The target was a DNA alkylation repair protein from Streptococcus suis.

Target sequence: MTELNTILTQLQAASHAGTLKRYEKIGETKPYYGVPMGAISGIAKAYKNRLDLFAPLWQTGVLEAQYLAIQIAKNKPDQLPQADLENCLNEQISVNVLDKLASIILSKRKDSRVWEEDLLAKDQAIFQRLGWFLRAKYFVG

Starting nanobody, numbered sequentially: QVQLQESGGGLVQAGGSLRLSCAASGSDDTFDTMGWYRQAPGKQREFVAISIGDHIFYAGSVKGRFTISRDNAKNTVYLQMNSLEPEDTAVYYCNVRYGGRQYWGQGTQVTVSA

In silico complex, binder last:
């Protein structure tokens, strides 16, 4: 909890008025600090490859914590446990966050085609959309 | 095995106040995350207020009117709802996290009349 609280404080300190205003204008329904993506990437450098932080950050439900989790794991996509990734598949998660998970993590895994097939087989349109995204990435090549 | 008991819902006139409580039992551990969600008829469940360690988040629609607080000794989370509007009418659900798991209460009805 202490390290997670420290990371959340870092995200809060990187809040930017312009990003906050944008989230308010679009009516964002998920918790957020209003942190620009460049600042999230900057914070991720300090926690590079700390895959143990992926699940705690993701489970907060905070937009920037989920983006940070993705950035922390981006160089080691195959080392994320399957259970952690399965727990990311939730109808309550922002589509934008799920798209980043797919583009940065799922599409880069050796088992990307298994993920594609599993997602396309889901009942929920939001997960089928991710499966189609992975399929498109595979053929574009 | 964590059990959640919400209380404090009811019928109130617009402009009124209610205080929701959610007591968690079945664990001696302090929860890292405690929060409130709500679901109006025909709508998706939406976040209302969440406490994560020292960090507190509010949905834009309730910011300034609702206050979340915790009593960790009692494993209880509260939602003070002031200046209630008819749009706040919903079933309010308690949510907590323990041992890598997420738990939901059964919900308490809040109805705000015009």
């Amino acid at each position: 909890m202490t390290e997670l609280n420290t990371i959340l404080t870092q995200l809060q300190a990187a809040s930017h008025a312009g990003t906050l205003k944008r989230y308010e204008k679009i009516g964002e329904t998920k918790p957020y600090y209003g942190v620009p993506m460049g600042a999230i990437s900057g914070i991720a450098k300090a926690y590079k490859n700390r895959l143990d932080l992926f699940a705690p950050l993701w489970q907060t439900g905070v937009l920037e914590a989920q983006y940070l989790a993705i950035q922390i794991a981006k160089n080691k996509p195959d080392q994320l446990p399957q259970a952690d990734l399965e727990n990311c598949l939730n109808e309550q998660i922002s589509v934008n966050v799920l798209d980043k998970l797919a583009s940065i993590i799922l599409s880069k895994r050796k088992d990307s085609r298994v993920w594609e097939e599993d997602l396309l087989a889901k009942d929920q349109a939001i997960f089928q959309r991710l499966g189609w995204f992975l399929r498109a990435k595979y053929f574009v090549g | 095995q964590v059990q959640l008991q919400e209380s404090g819902g009811g019928l109130v006139q617009a402009g009124g106040s209610l205080r929701l409580s959610c007591a968690a039992s079945g664990s001696d551990d302090t929860f890292d995350t405690m929060g409130w969600y709500r679901q109006a008829p025909g709508k998706q469940r939406e976040f209302v207020a969440i406490s994560i360690g020292d960090h507190i988040f509010y949905a834009g629609s309730v910011k300034g009117r609702f206050t979340i607080s915790r009593d960790n000794a009692k494993n209880t989370v509260y939602l003070q709802m002031n200046s209630l509007e008819p749009e706040d009418t919903a079933v309010y659900y308690c949510n907590v996290r323990y041992g890598g798991r997420q738990y939901w209460g059964q919900g308490t009805q809040v109805t705000v009349s015009a």

Every structure and binding effect described here was computed rather than measured.

## Variant 1: positions 54 and 55

With the starting nanobody as the baseline, D54Q and H55S kept predicted affinity about level, so the start remained the incumbent. In CDR2, Q54 lost the aspartate's hydrogen bond to target N5. Histidine 55 had touched target L8, T9, Q12 and Y33, whereas serine kept only Y33, and the binder repositioned. These losses did not explain the level result.

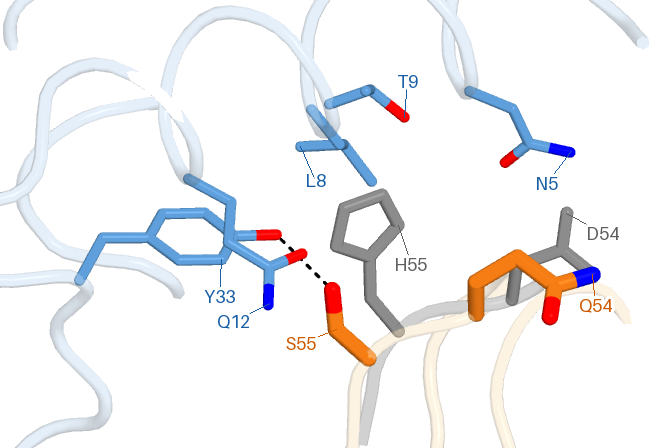
H55S and D54Q near target N5, T9 and Y33, with old side chains gray, new ones orange and target residues blue. The close-ups each come from a single predicted structure, whose polar contacts are dashed; some don't hold up in repeat predictions, and the text doesn't count them.

## Variant 2: positions 52, 53 and 100

When I52V, G53F and G100L were applied, predicted binding went up, giving a new incumbent. Both glycines had only grazed the target. Now F53 in CDR2 lay against target M1, L4, N5 and L8, and L100 in CDR3 against A55, P56 and Q59. V52 kept target T60 but lost L8, and the binder shifted. Covering more nonpolar surface probably helped, though no substitution was tested alone.

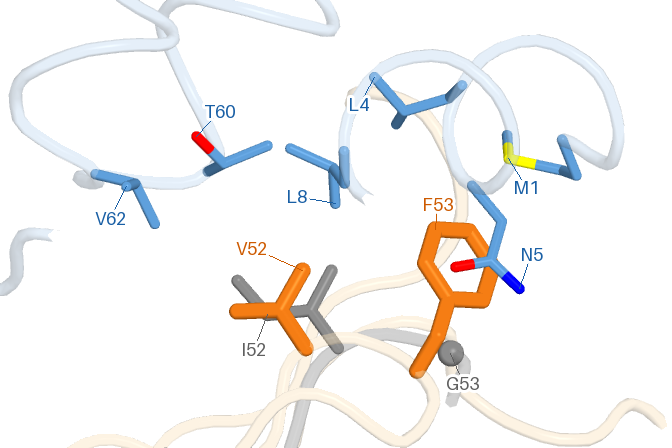
I52V and G53F near target M1, L4, N5, L8 and T60.

## Variant 3: position 57

For F57H, the predicted verdict was a severely impaired binder. This CDR2 phenylalanine had rested against target P31, Y32, Y33 and V62. With histidine, the complex could not be modelled reliably. A smaller, more polar ring presumably suited that hydrophobic patch poorly.

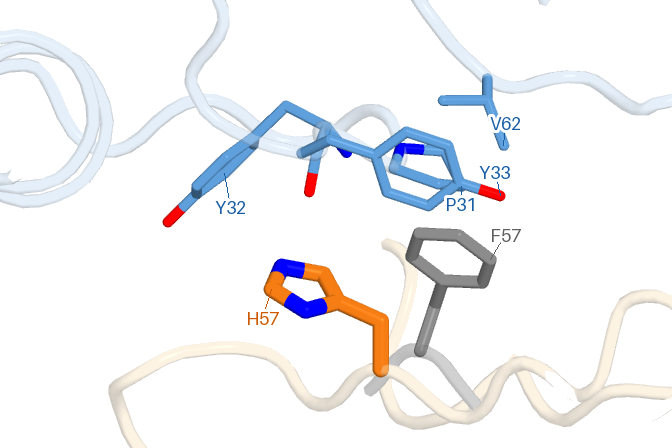
F57H near target P31, Y32, Y33 and V62.

## Variant 4: position 97

Against the incumbent, R97K raised predicted affinity and was carried forward. In CDR3, lysine preserved arginine's hydrogen bond to the backbone of target Q59 and also nestled against that residue. Binder R101 gained a backbone hydrogen bond to Q59, while L100 stopped packing against it. The slimmer cation may have let the loop settle better.

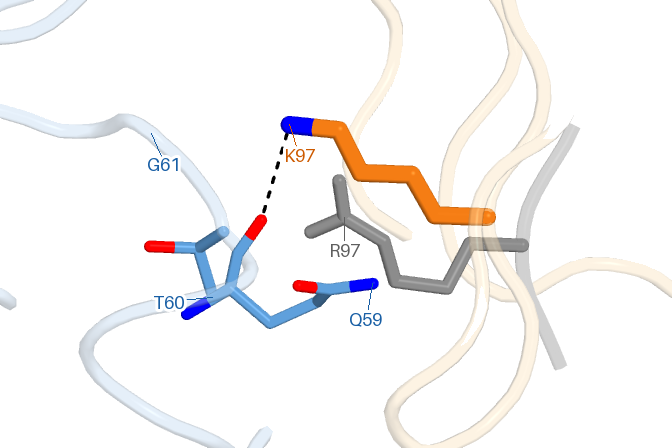
R97K near target Q59, T60 and G61.

## Variant 5: positions 97 and 100

With K97S and L100V in place, modelled binding went down. Serine lost lysine's hydrogen bond to target Q59, and valine kept target A55 but lost P56. The backbone bonds from binder residues 100 and 101 to Q59 also disappeared. Both side chains may have been too short.

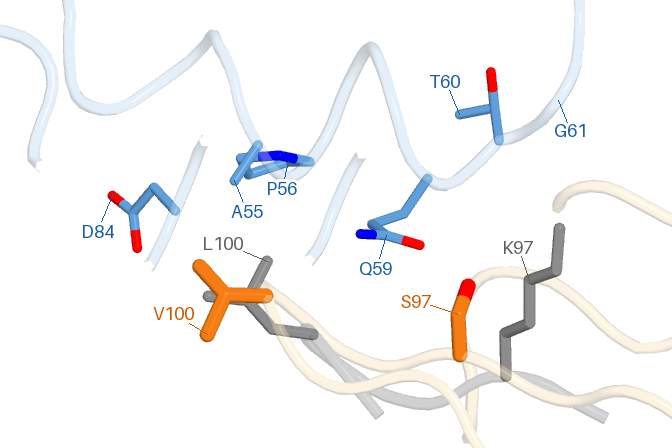
L100V and K97S near target A55, P56 and Q59.

## Variant 6: positions 52 and 99

The V52I and G99S variant was predicted to be an improved binder and became the incumbent. Restoring isoleucine recovered target L8 while keeping T60. G99 in CDR3 had brushed target Q59, and serine made no lasting contact. Isoleucine's extra carbon offered the likelier explanation, although serine could have affected the loop's shape.

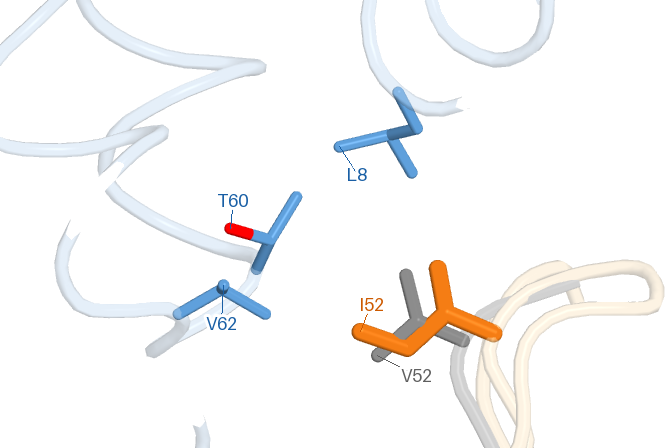
V52I near target L8, T60 and V62.

## Variant 7: positions 50, 53 and 57

Relative to that incumbent, I50V, F53S and F57W sharply lowered predicted affinity. V50 still touched target P31, and W57 retained phenylalanine's partners, but S53 gave up the packing against target L4, N5 and L8. The binder moved, gaining framework contacts with target T29 while K97 lost its bond to Q59. Either the missing ring at 53 or the larger one at 57 could have been responsible.

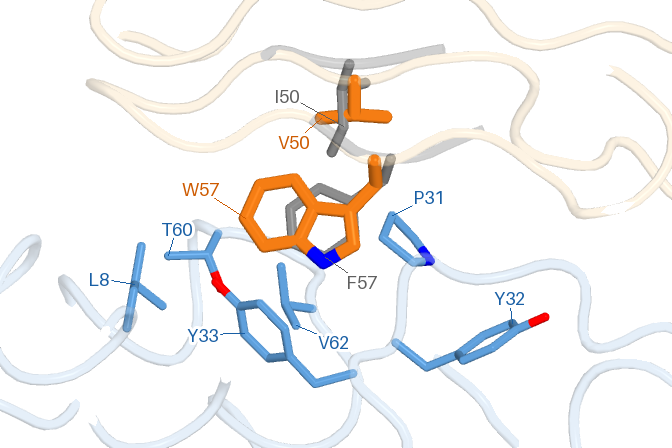
F57W and I50V near target P31, Y32, Y33 and V62.

## Variant 8: positions 32, 52 and 100

When D32N, I52V and L100F were introduced, predicted binding fell steeply. N32 in CDR1 came just within reach of target L4, V52 kept L8 and T60, and F100 added Q59 to leucine's A55 and P56. The contacts did not account for the drop.

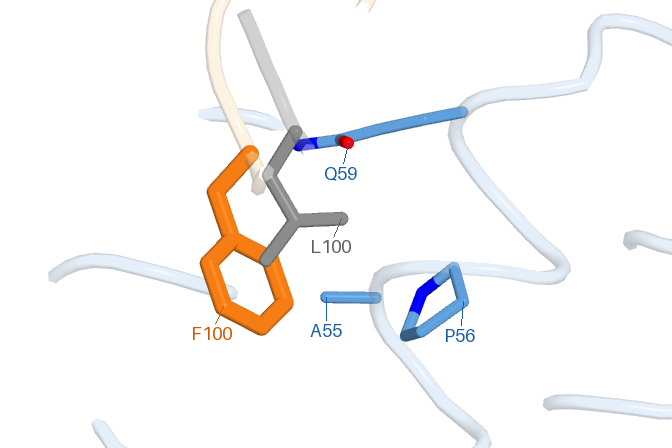
L100F near target A55, P56 and Q59.

## Variant 9: positions 28, 29 and 32

For D28I, D29S and D32E, the computed verdict was an equivalent binder, and the incumbent stayed. None of these CDR1 positions held a persistent target contact before or after, which probably explained their tolerance.

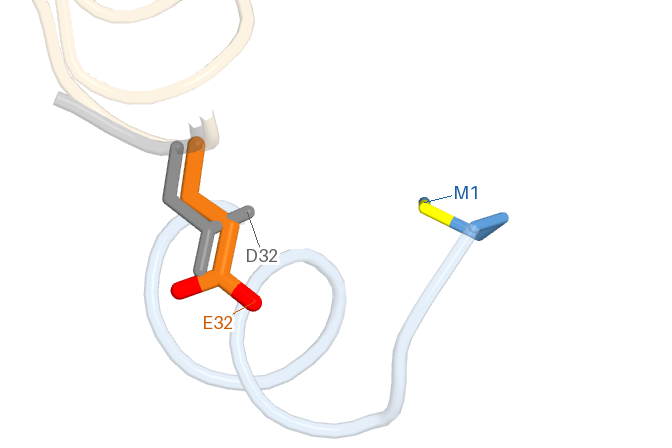
D32E near target M1.

## Variant 10: positions 33, 54 and 98

T33S, D54E and Y98K left predicted affinity near the incumbent's and were not kept. Neither the old nor the new side chains engaged the target consistently. Binder I50 lost its contact with target P31, apparently at little cost.

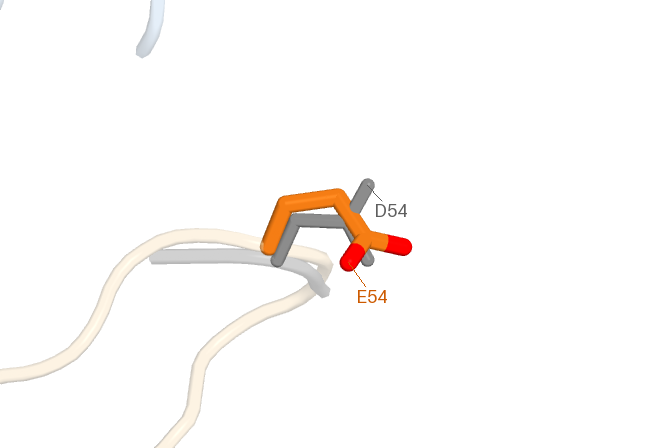
D54E, with no target residue close enough to be drawn.

## Variant 11: position 97

With K97E applied, modelled binding went far down. Glutamate lost the hydrogen bond to the backbone of target Q59, and binder I50 again left P31. Lysine and arginine can donate a hydrogen bond to a backbone carbonyl, whereas a carboxylate cannot and is likely to be repelled.

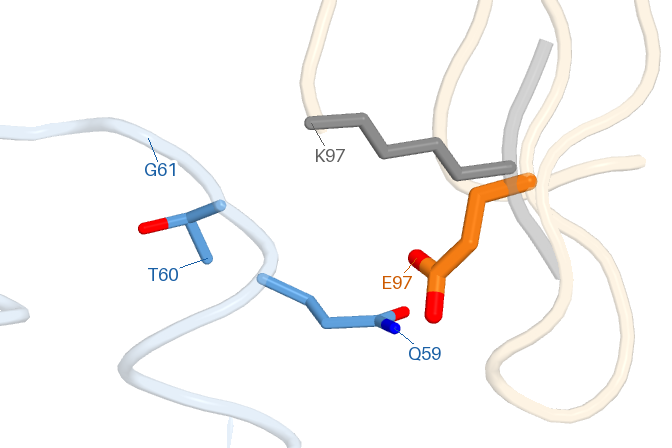
K97E near target Q59, T60 and G61.

## Variant 12: positions 52 and 100

The I52F and L100I variant was predicted to be a badly impaired binder. I52 had fitted against target L8 and T60, and L100 against A55 and P56, but now no dependable arrangement emerged. Crowding by the ring at 52 was plausible, though the altered branching at 100 could also have mattered.

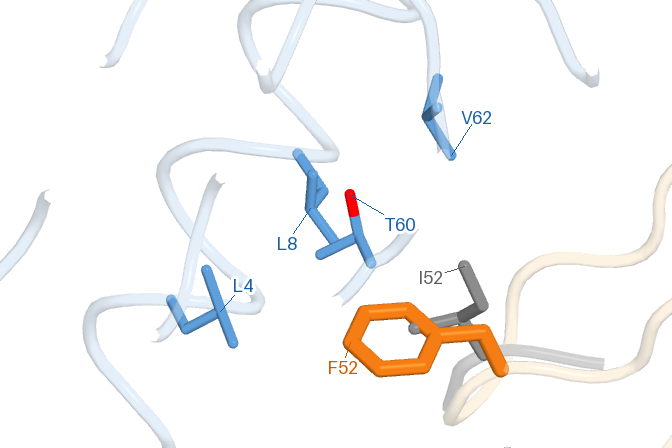
I52F near target L4, L8, T60 and V62.

## Variant 13: positions 32, 53 and 57

Compared with the incumbent, D32M, F53T and F57G greatly lowered predicted affinity. Previously unengaged position 32 reached target L4, Q59 and T60. However, T53 traded phenylalanine's packing for a hydrogen bond to target N5, and G57 abandoned the patch around Y33. The binder shifted, and the new contacts apparently could not replace both aromatic rings.

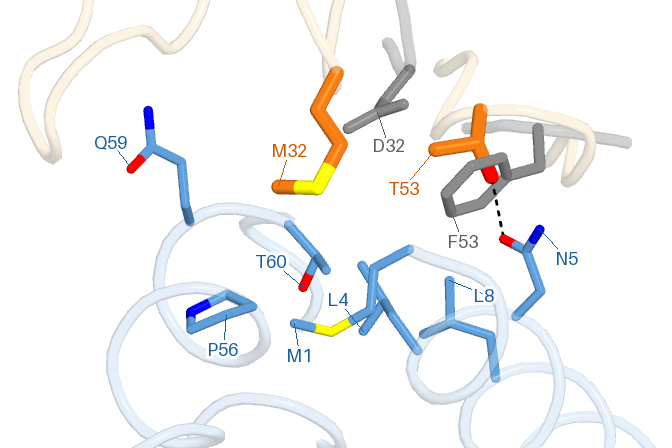
F53T and D32M near target L4, N5, L8, Q59 and T60.

## Variant 14: position 57

When F57Y was applied alone, predicted binding dropped heavily. Tyrosine gained a hydrogen bond to target Y33 but lost P31. Binder H55 stopped packing against target Q12 and Y33, while the framework gained contacts with T29 and Y32. Accommodating the hydroxyl seemed to disturb a close fit, so an added hydrogen bond was no guarantee of improvement.

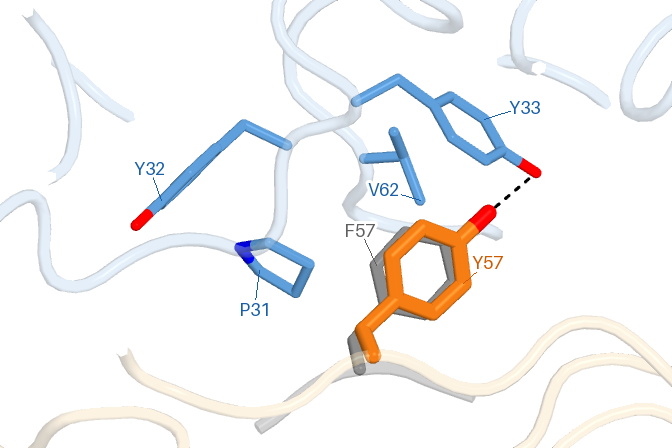
F57Y near target P31, Y32, Y33 and V62.

## Variant 15: positions 53, 57 and 100

For F53L, F57Y and L100Q, the predicted verdict was a much weaker binder. L53 gained target M1 but lost L8, and Q100 exchanged A55 and P56 for Q59. Y57 again hydrogen-bonded to target Y33, this time losing both P31 and Y32. Since F57Y had been so damaging alone, the other substitutions could not be judged.

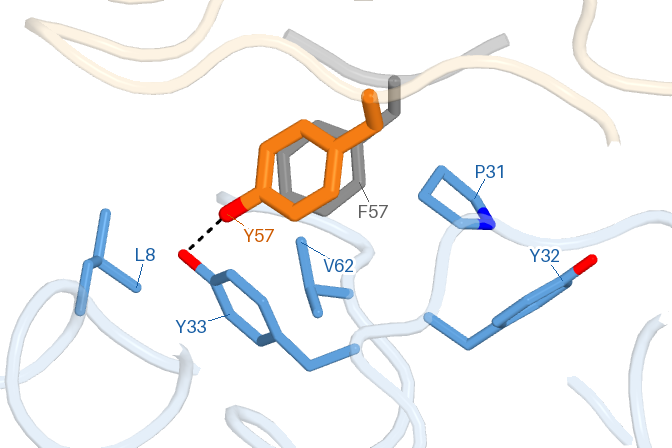
F57Y near target P31, Y32, Y33 and V62.

## Variant 16: position 52

Against the incumbent, I52S lowered predicted affinity by a wide margin. Serine kept target T60 but lost L8, and the binder moved. Binder T33 and D54 formed new hydrogen bonds, while H55 lost its bond to target N5 and K97 its bond to Q59. A small polar group probably left this hydrophobic spot underfilled.

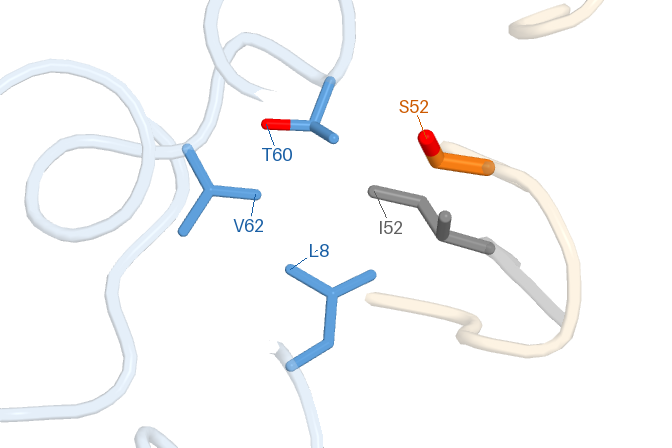
I52S near target L8, T60 and V62.

## What the predictions favored

The best design was variant 6, which differed from the start by G53F, R97K, G99S and G100L. It was predicted to bind far better, with a confidently modelled interface.

Final sequence: QVQLQESGGGLVQAGGSLRLSCAASGSDDTFDTMGWYRQAPGKQREFVAISIFDHIFYAGSVKGRFTISRDNAKNTVYLQMNSLEPEDTAVYYCNVKYSLRQYWGQGTQVTVSA

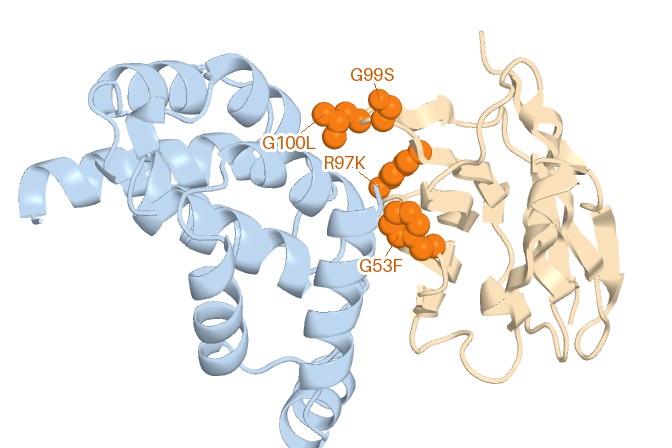
The final complex, with the target pale blue, the binder pale orange and side chains that differ from the start as orange spheres.

The predictions favored a closely fitted, hydrophobic CDR2. Position 57 was best served by phenylalanine against target P31, Y32, Y33 and V62, and position 52 by isoleucine against L8 and T60. In CDR3, lysine at 97 was preferred for bonding to the backbone of target Q59.

Phenylalanine at 53, covering target L4, N5 and L8, and leucine at 100, covering A55 and P56, also appeared favored, though neither was tested alone. Binder H55 hydrogen-bonded to target N5, T9, Q12 and Y33, but an early variant tolerated its replacement. Binder F47 and I50 bordered target P31, and the backbone of R45 bonded to Q92. Binder positions 28, 29, 33, 54 and 98 accepted the changes tried.

The predictions argued against polar or differently sized residues at 57, serine and possibly bulky rings at 52, negative charge at 97, and trading hydrophobic fit for extra hydrogen bonds.